# Design review: a minibinder for a cyanobacterial ribonuclease

The target is a ribonuclease from unclassified Cyanobacteriota.

Target sequence: MGQPLKGVIGVDEVGRGSLVGPVVAAAVCLPHTLCATEHDWLLAIDDSKASHLNRAKRLRLKDAIQAHGLWGLGQASVEEIAHLNIVNASLLAGHRALAALAQQFDCDLTHYLTLMDGRHRIPQHNAPQLSQIKGDAHSAAIAAASIVAKAERDAMIDTAALQYPGYGWEQNAGYPTPAHQKAIAQLGVTPMHRHSYKTVQAACQAEAVQQTLS

Starting binder: RRRRRREEEIEVLIRRLIRMLKRYLKTGFNKDSFYEFKDTIEELIFKVKDPNQQEQAFQVDDMIDFVLDNGDNGNPREFLEFILEKLDEILE

Folding the sequences together gives this model.
């Protein structure tokens, strides 16, 4: 009943523009007992809002966030992106991230304010929720969620690159770089490619034309 | 009528993004220019309802972050030219 809120959970997703793999969301709560004098990595989260955060630094921040905060991960598959569209699949990933946090830390989400990055709210979230434009610039919890989601998705794609070499995923994370699109034209698609995306379809068309002219 | 006004607003946002990106190719982003670009792309993402345009807008948004995360090594031009191509495709 009318209990004061225990904290703020930030939610963010990554990979909506990738040609490969799931969209990944994270939910993060940074306990108010953390202070920057004892946890200097909190200052790095604030700096990351416009910073050039390399992969090693992002991984160290992810580890610190996960060691000291509440967190959950969720994703929506390539098939779910195709069936739901990328906007709804991203919201589903966010919903799953919140559910995972609640289950992992035995939390009642109704005691937290959920801050969703951007302008959309997660449907069927029966707890206090606000959407926040530029949320990663204004909320440490959203910035932390962004870091965790990005680091986790990059790790998933790195693992997938071992299974499907030749696309440069370990450098491009599945994004539509020129090298990635050229690799699709030369090698074709994998089960991890978002074949419903126009960019993937166009790269396959370039393969067909080049093969004919050879 | 309401759909036509939204489409006109989308075109304005896209042309603004293209101008900002062409300026970036000449002089680079400073912090204020980066935030202006991200604010504009976030507004575009909010207004776009067509799934193909959403896909392309998310590609632009993600590719800018990719360039900034990896562009400290000094040559983002190839990636920025592909971002320009995606913005042009949204206009079509």

All structures and binding outcomes here are computed predictions, and none is measured in an assay.

## Helix 3 and its neighbors in helix 4

In the E55W/E78F mutant, predicted binding is far weaker than in the starting design. Binder E55 lies against target Y197 and hydrogen-bonds to the target K198 backbone, while binder E78 meets target P178. The mutant has no reliable pose. Losing the glutamate's hydrogen bond is a plausible cause, though neither swap is isolated.

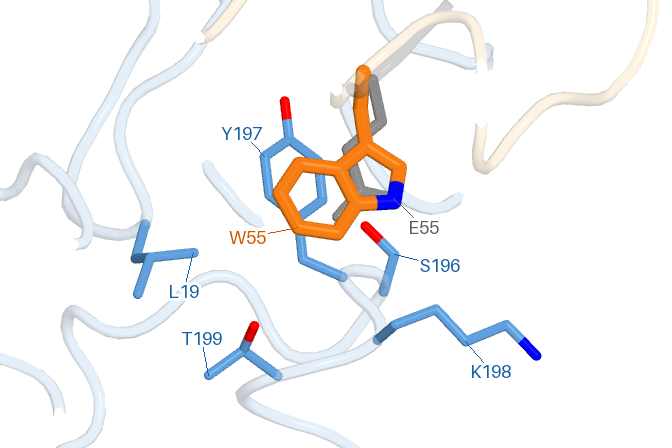
E55W near target S196, Y197, K198 and T199, with the old side chain gray, the new one orange and target residues blue. Only one of the repeated predictions is pictured each time, with dashes for its possible hydrogen bonds; the text goes by what most predictions agree on, which may be fewer bonds.

Put simply, D62F/K86H makes the modelled binder stick far less tightly. Binder D62 hydrogen-bonds to the backbone of target R16 and G17. Phenylalanine rests on the same loop but cannot make those bonds, which probably explains the loss, since binder position 86 only grazes target T199 before and after.

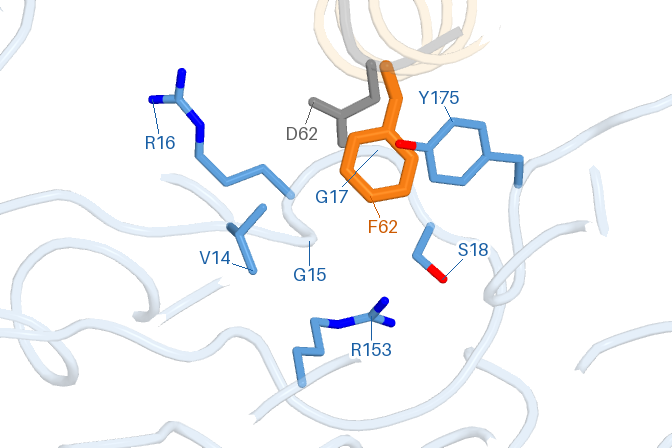
D62F beside target G15, R16, G17, S18 and Y175.

With D69N/E78G, predicted affinity roughly holds, and the starting design remains the parent sequence. Binder N69 gives up a salt bridge to target R58, and G78 loses contact with target P178. Neither interaction seems essential here.

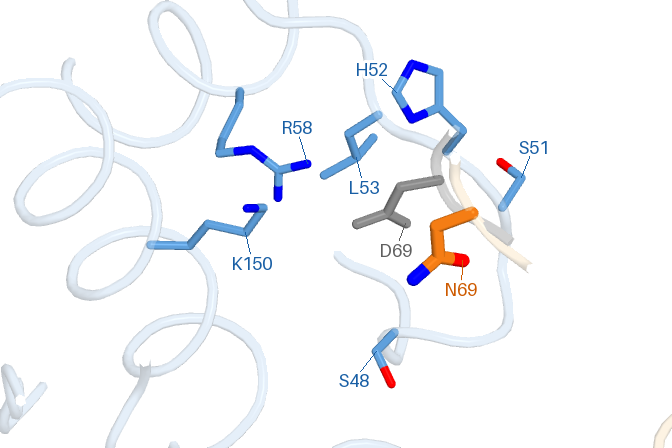
D69N near target S51, H52, R58 and K150.

## The flanks along helices 2 and 4

Modelling F46E/F82V suggests better binding, and this mutant becomes the parent sequence. Binder F46 simply leans on target R119, whereas glutamate keeps that contact and adds a salt bridge. At binder position 82, the smaller valine meets target P178 instead of Q181. Charge pairing and a compact nonpolar fit could both contribute.

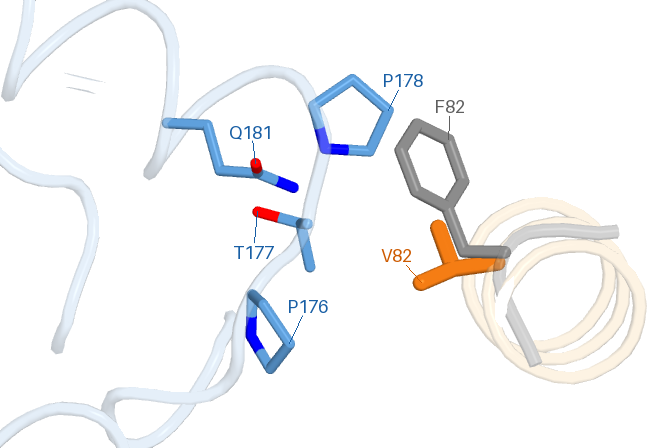
F82V near target P176, T177, P178 and Q181.

Against the parent sequence, F34M/Y35W/M63R/L68G is predicted to be far weaker. In the parent, binder F34 and Y35 lie by target K49 and A50, binder M63 covers target Y175 and P176, and binder L68 touches target H52. The mutant cannot be placed with confidence. A charge on a largely nonpolar patch, or a helix-loosening glycine, might be responsible.

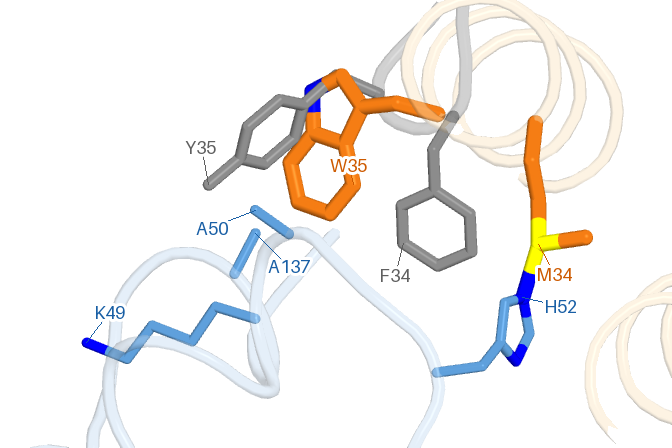
Y35W and F34M near target K49, A50 and H52.

In the R4E/Y35D/E78M mutant, computed binding is stronger, and all three swaps are kept. Binder position 4 has no lasting target contact, and D35 gives up the tyrosine's packing and its hydrogen bond to the target K49 backbone. Binder M78 meets target T177 instead of P178. These contacts do not explain the gain.

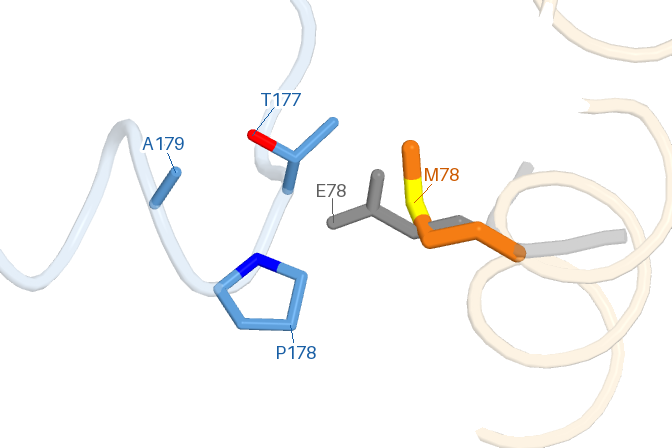
E78M beside target T177, P178 and A179.

## The surface around target V87 and R119

Q54N/F58K/D65E is expected to make the binder stick far less tightly. In the parent, binder F58 nestles against target R16, I86 and V87, binder Q54 brushes target V87, and binder D65 meets target H52. No dependable pose emerges for the mutant. Lysine seems a poor substitute for an aromatic ring beside aliphatic side chains, although the other swaps may contribute.

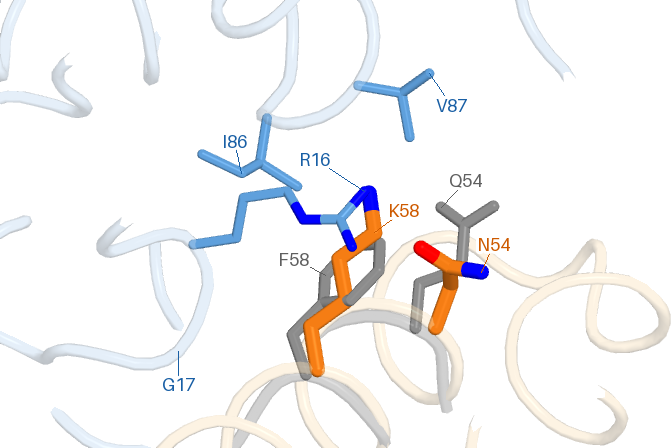
F58K and Q54N laid onto the earlier design's pose, with target R16, G17, I86 and V87.

As a result of D39W/E46M/Q54Y, predicted affinity falls sharply. Binder W39 loses the salt bridge to target K134, M46 removes the negative charge beside target R119, and Y54 gains a hydrogen bond to target H120. The binder shifts, and its E55 loses both the packing on target Y197 and the bond to the target K198 backbone. The new contacts apparently cannot compensate.

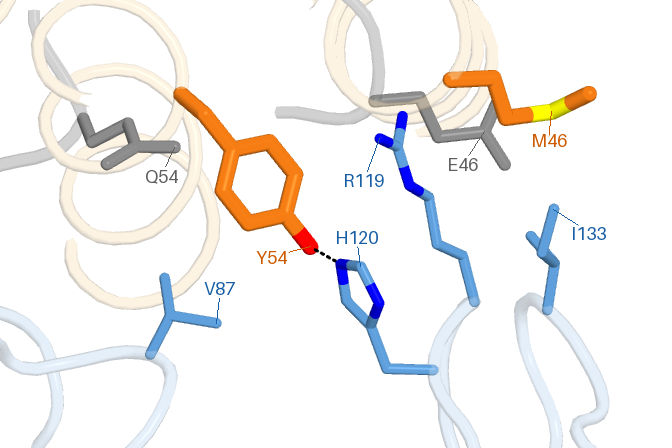
E46M and Q54Y near target V87, R119, H120 and I133.

## The target segment from Y197 to T199

Modelling E42Q/K49A/E55R suggests poorer binding. Binder E55 hydrogen-bonds to target K198 and T199, but arginine lies against target N85 and I86 in a shifted pose. Binder Q42 meets target I133 instead of K134, and binder A49 removes a positive charge near target R119. Any relief from that repulsion seems to be outweighed.

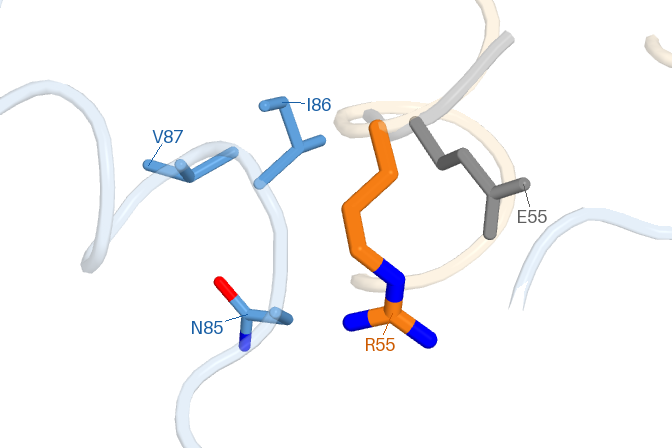
E55R near target N85, I86 and V87, with the old binder laid onto the new pose.

Compared with the parent sequence, E46V/E55R/L68Y is computed to be far weaker. This time binder R55 stays by target Y197, but again lacks the glutamate's hydrogen bonds. Binder V46 trades target R119 for I133, while Y68 still touches target H52. Losing the R119 interaction as well may deepen the drop.

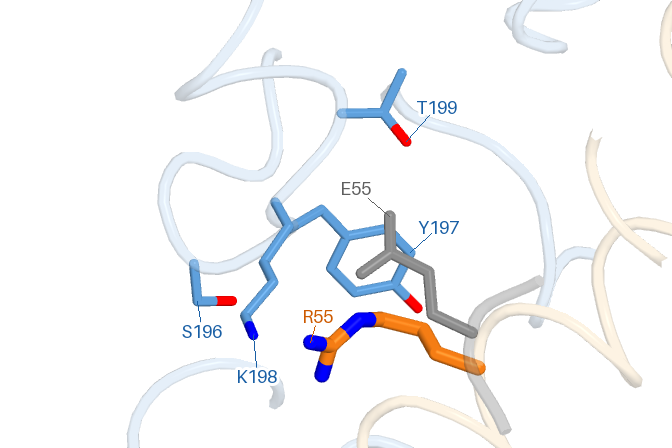
E55R beside target S196, Y197, K198 and T199.

## The patch around target Y175 and the adjoining rim

In the E55Y/M63V/F66L mutant, predicted binding is far weaker than in the parent sequence. Binder M63 and F66 both contact target Y175 in the parent, and the mutant has no trustworthy pose. Smaller side chains might cover this patch less well, but replacing binder E55 could account for the result by itself.

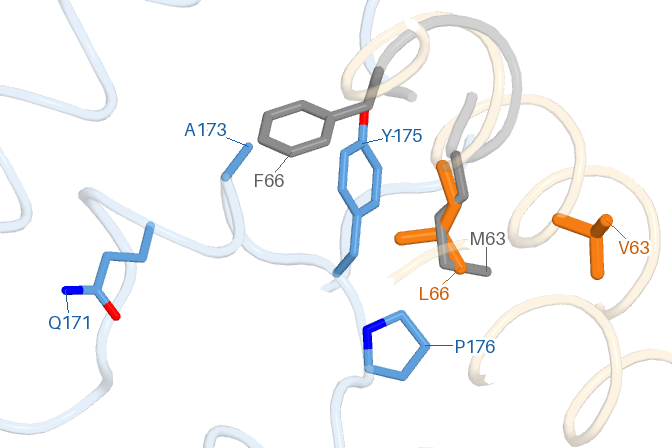
F66L and M63V laid onto the earlier design's pose, with target Q171, A173, Y175 and P176.

Q59I/D69E/M78D/F79N makes the modelled binder stick more tightly and becomes the parent sequence. Binder I59 stays against target G17 and P176 without the glutamine's hydrogen bond to target T199, suggesting that nonpolar packing suffices there. Binder E69 keeps the salt bridge to target R58 but drops its links to target H52 and K150. Binder D78 meets target P178, and N79 withdraws from target Y175, while the unchanged F66 settles against target Q171, N172 and T177. No single swap can be credited.

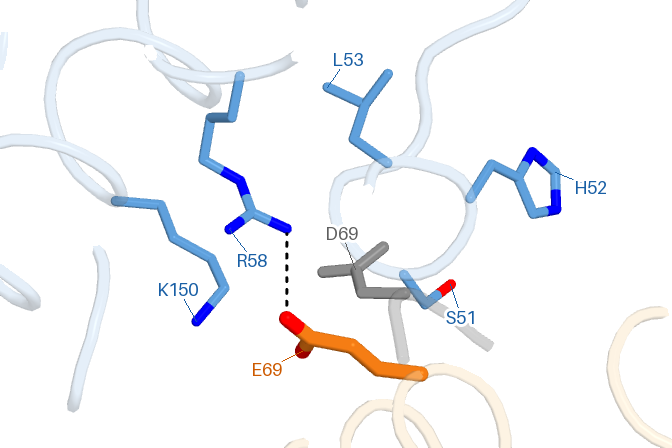
D69E near target S51, H52, R58 and K150.

With E55Y/I59D/F66N, expected affinity drops steeply. The swaps remove the glutamate that bonds to the backbone of target K198 and T199, put a charge where isoleucine meets target P176, and take away the ring beside target N172. Any of these could hurt, and the pose is too uncertain to distinguish them.

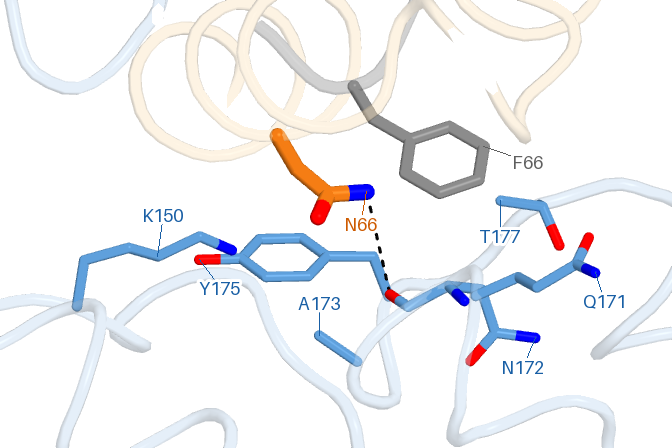
F66N near target Q171, N172, Y175 and T177.

Modelling E42Y/E55S/M63W/L68H suggests much poorer binding. Binder S55 still touches target Y197 but appears too short for the glutamate's backbone hydrogen bonds, and H68 loses contact with target S51. Binder W63 spreads over target Y175, P176 and T177, and Y42 meets target K134, yet this extra packing does not rescue the mutant.

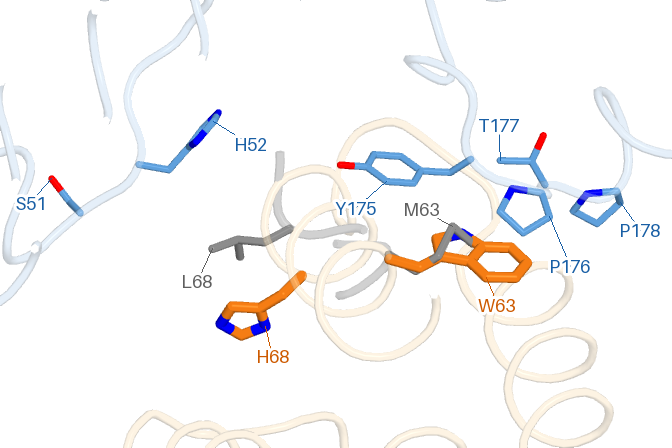
M63W and L68H near target S51, H52, Y175, P176 and T177.

R2A/F66H/N70K is predicted to be about equivalent to the parent sequence and is not carried forward. Binder H66 lies against target N172 and Y175, K70 adds a hydrogen bond to the target Q171 backbone, and position 2 stays out of contact. Histidine's flat ring seems an adequate substitute for phenylalanine, though the new bond could mask a cost.

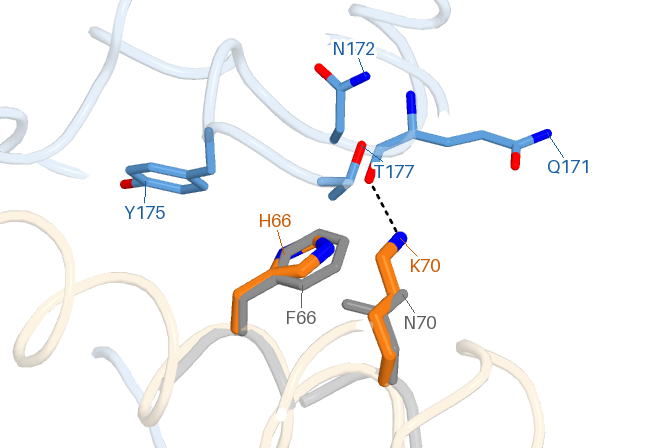
F66H and N70K beside target Q171, N172, Y175 and T177.

In the K31E/F66H/L68I/I90L mutant, computed binding is about as strong as in the parent sequence, which is retained. Binder E31 loses contact with target H52, I68 meets that histidine instead of target S51, and position 90 remains off the interface. Binder H66 again rests on target N172 and Y175, now without help from binder K70, which supports tolerance for histidine.

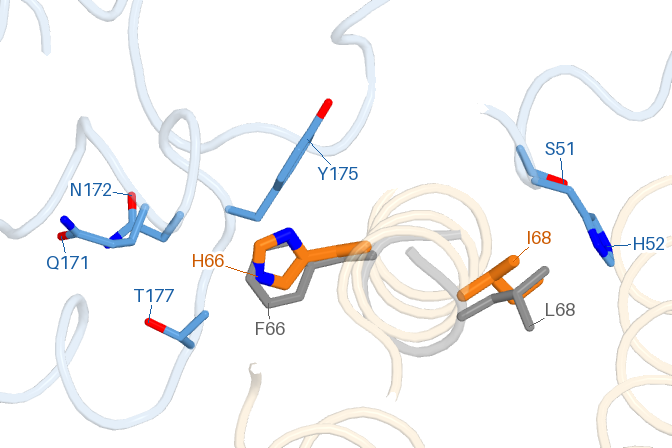
F66H and L68I near target S51, H52, N172 and Y175.

## The whole interface

The best design carries R4E/Y35D/F46E/Q59I/D69E/E78D/F79N/F82V. It is predicted to bind far better than the start, with a confidently modelled interface.

Final binder: RRRERREEEIEVLIRRLIRMLKRYLKTGFNKDSFDEFKDTIEELIEKVKDPNQQEQAFIVDDMIDFVLENGDNGNPRDNLEVILEKLDEILE

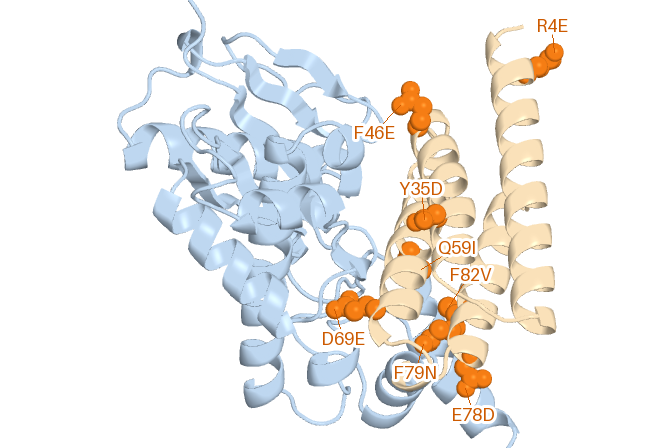
The final complex, with the target pale blue, the binder pale orange and side chains that differ from the start as orange spheres.

The predictions favor a helix 3 that offers carboxylates to the target backbone: binder E55 to target K198 and T199, and binder D62 to target G17. Around these they favor nonpolar packing, with binder F58 on target I86 and V87, binder I59 and M63 on target P176, and a phenylalanine or histidine ring at binder position 66.

On the flanks, they favor acidic binder residues at 39, 46 and 69 opposite target K134, R119 and R58, though the last pairing appears dispensable. A small nonpolar residue suits binder position 82, while position 78 accepts varied chemistry.

The main thing to avoid is replacing binder E55, since every mutant that does so is predicted to bind worse. Replacing binder D62 with a bulky nonpolar residue also looks risky, as does placing a charge at binder positions 58, 59 or 63. All of these preferences are inferred from swaps made in combination.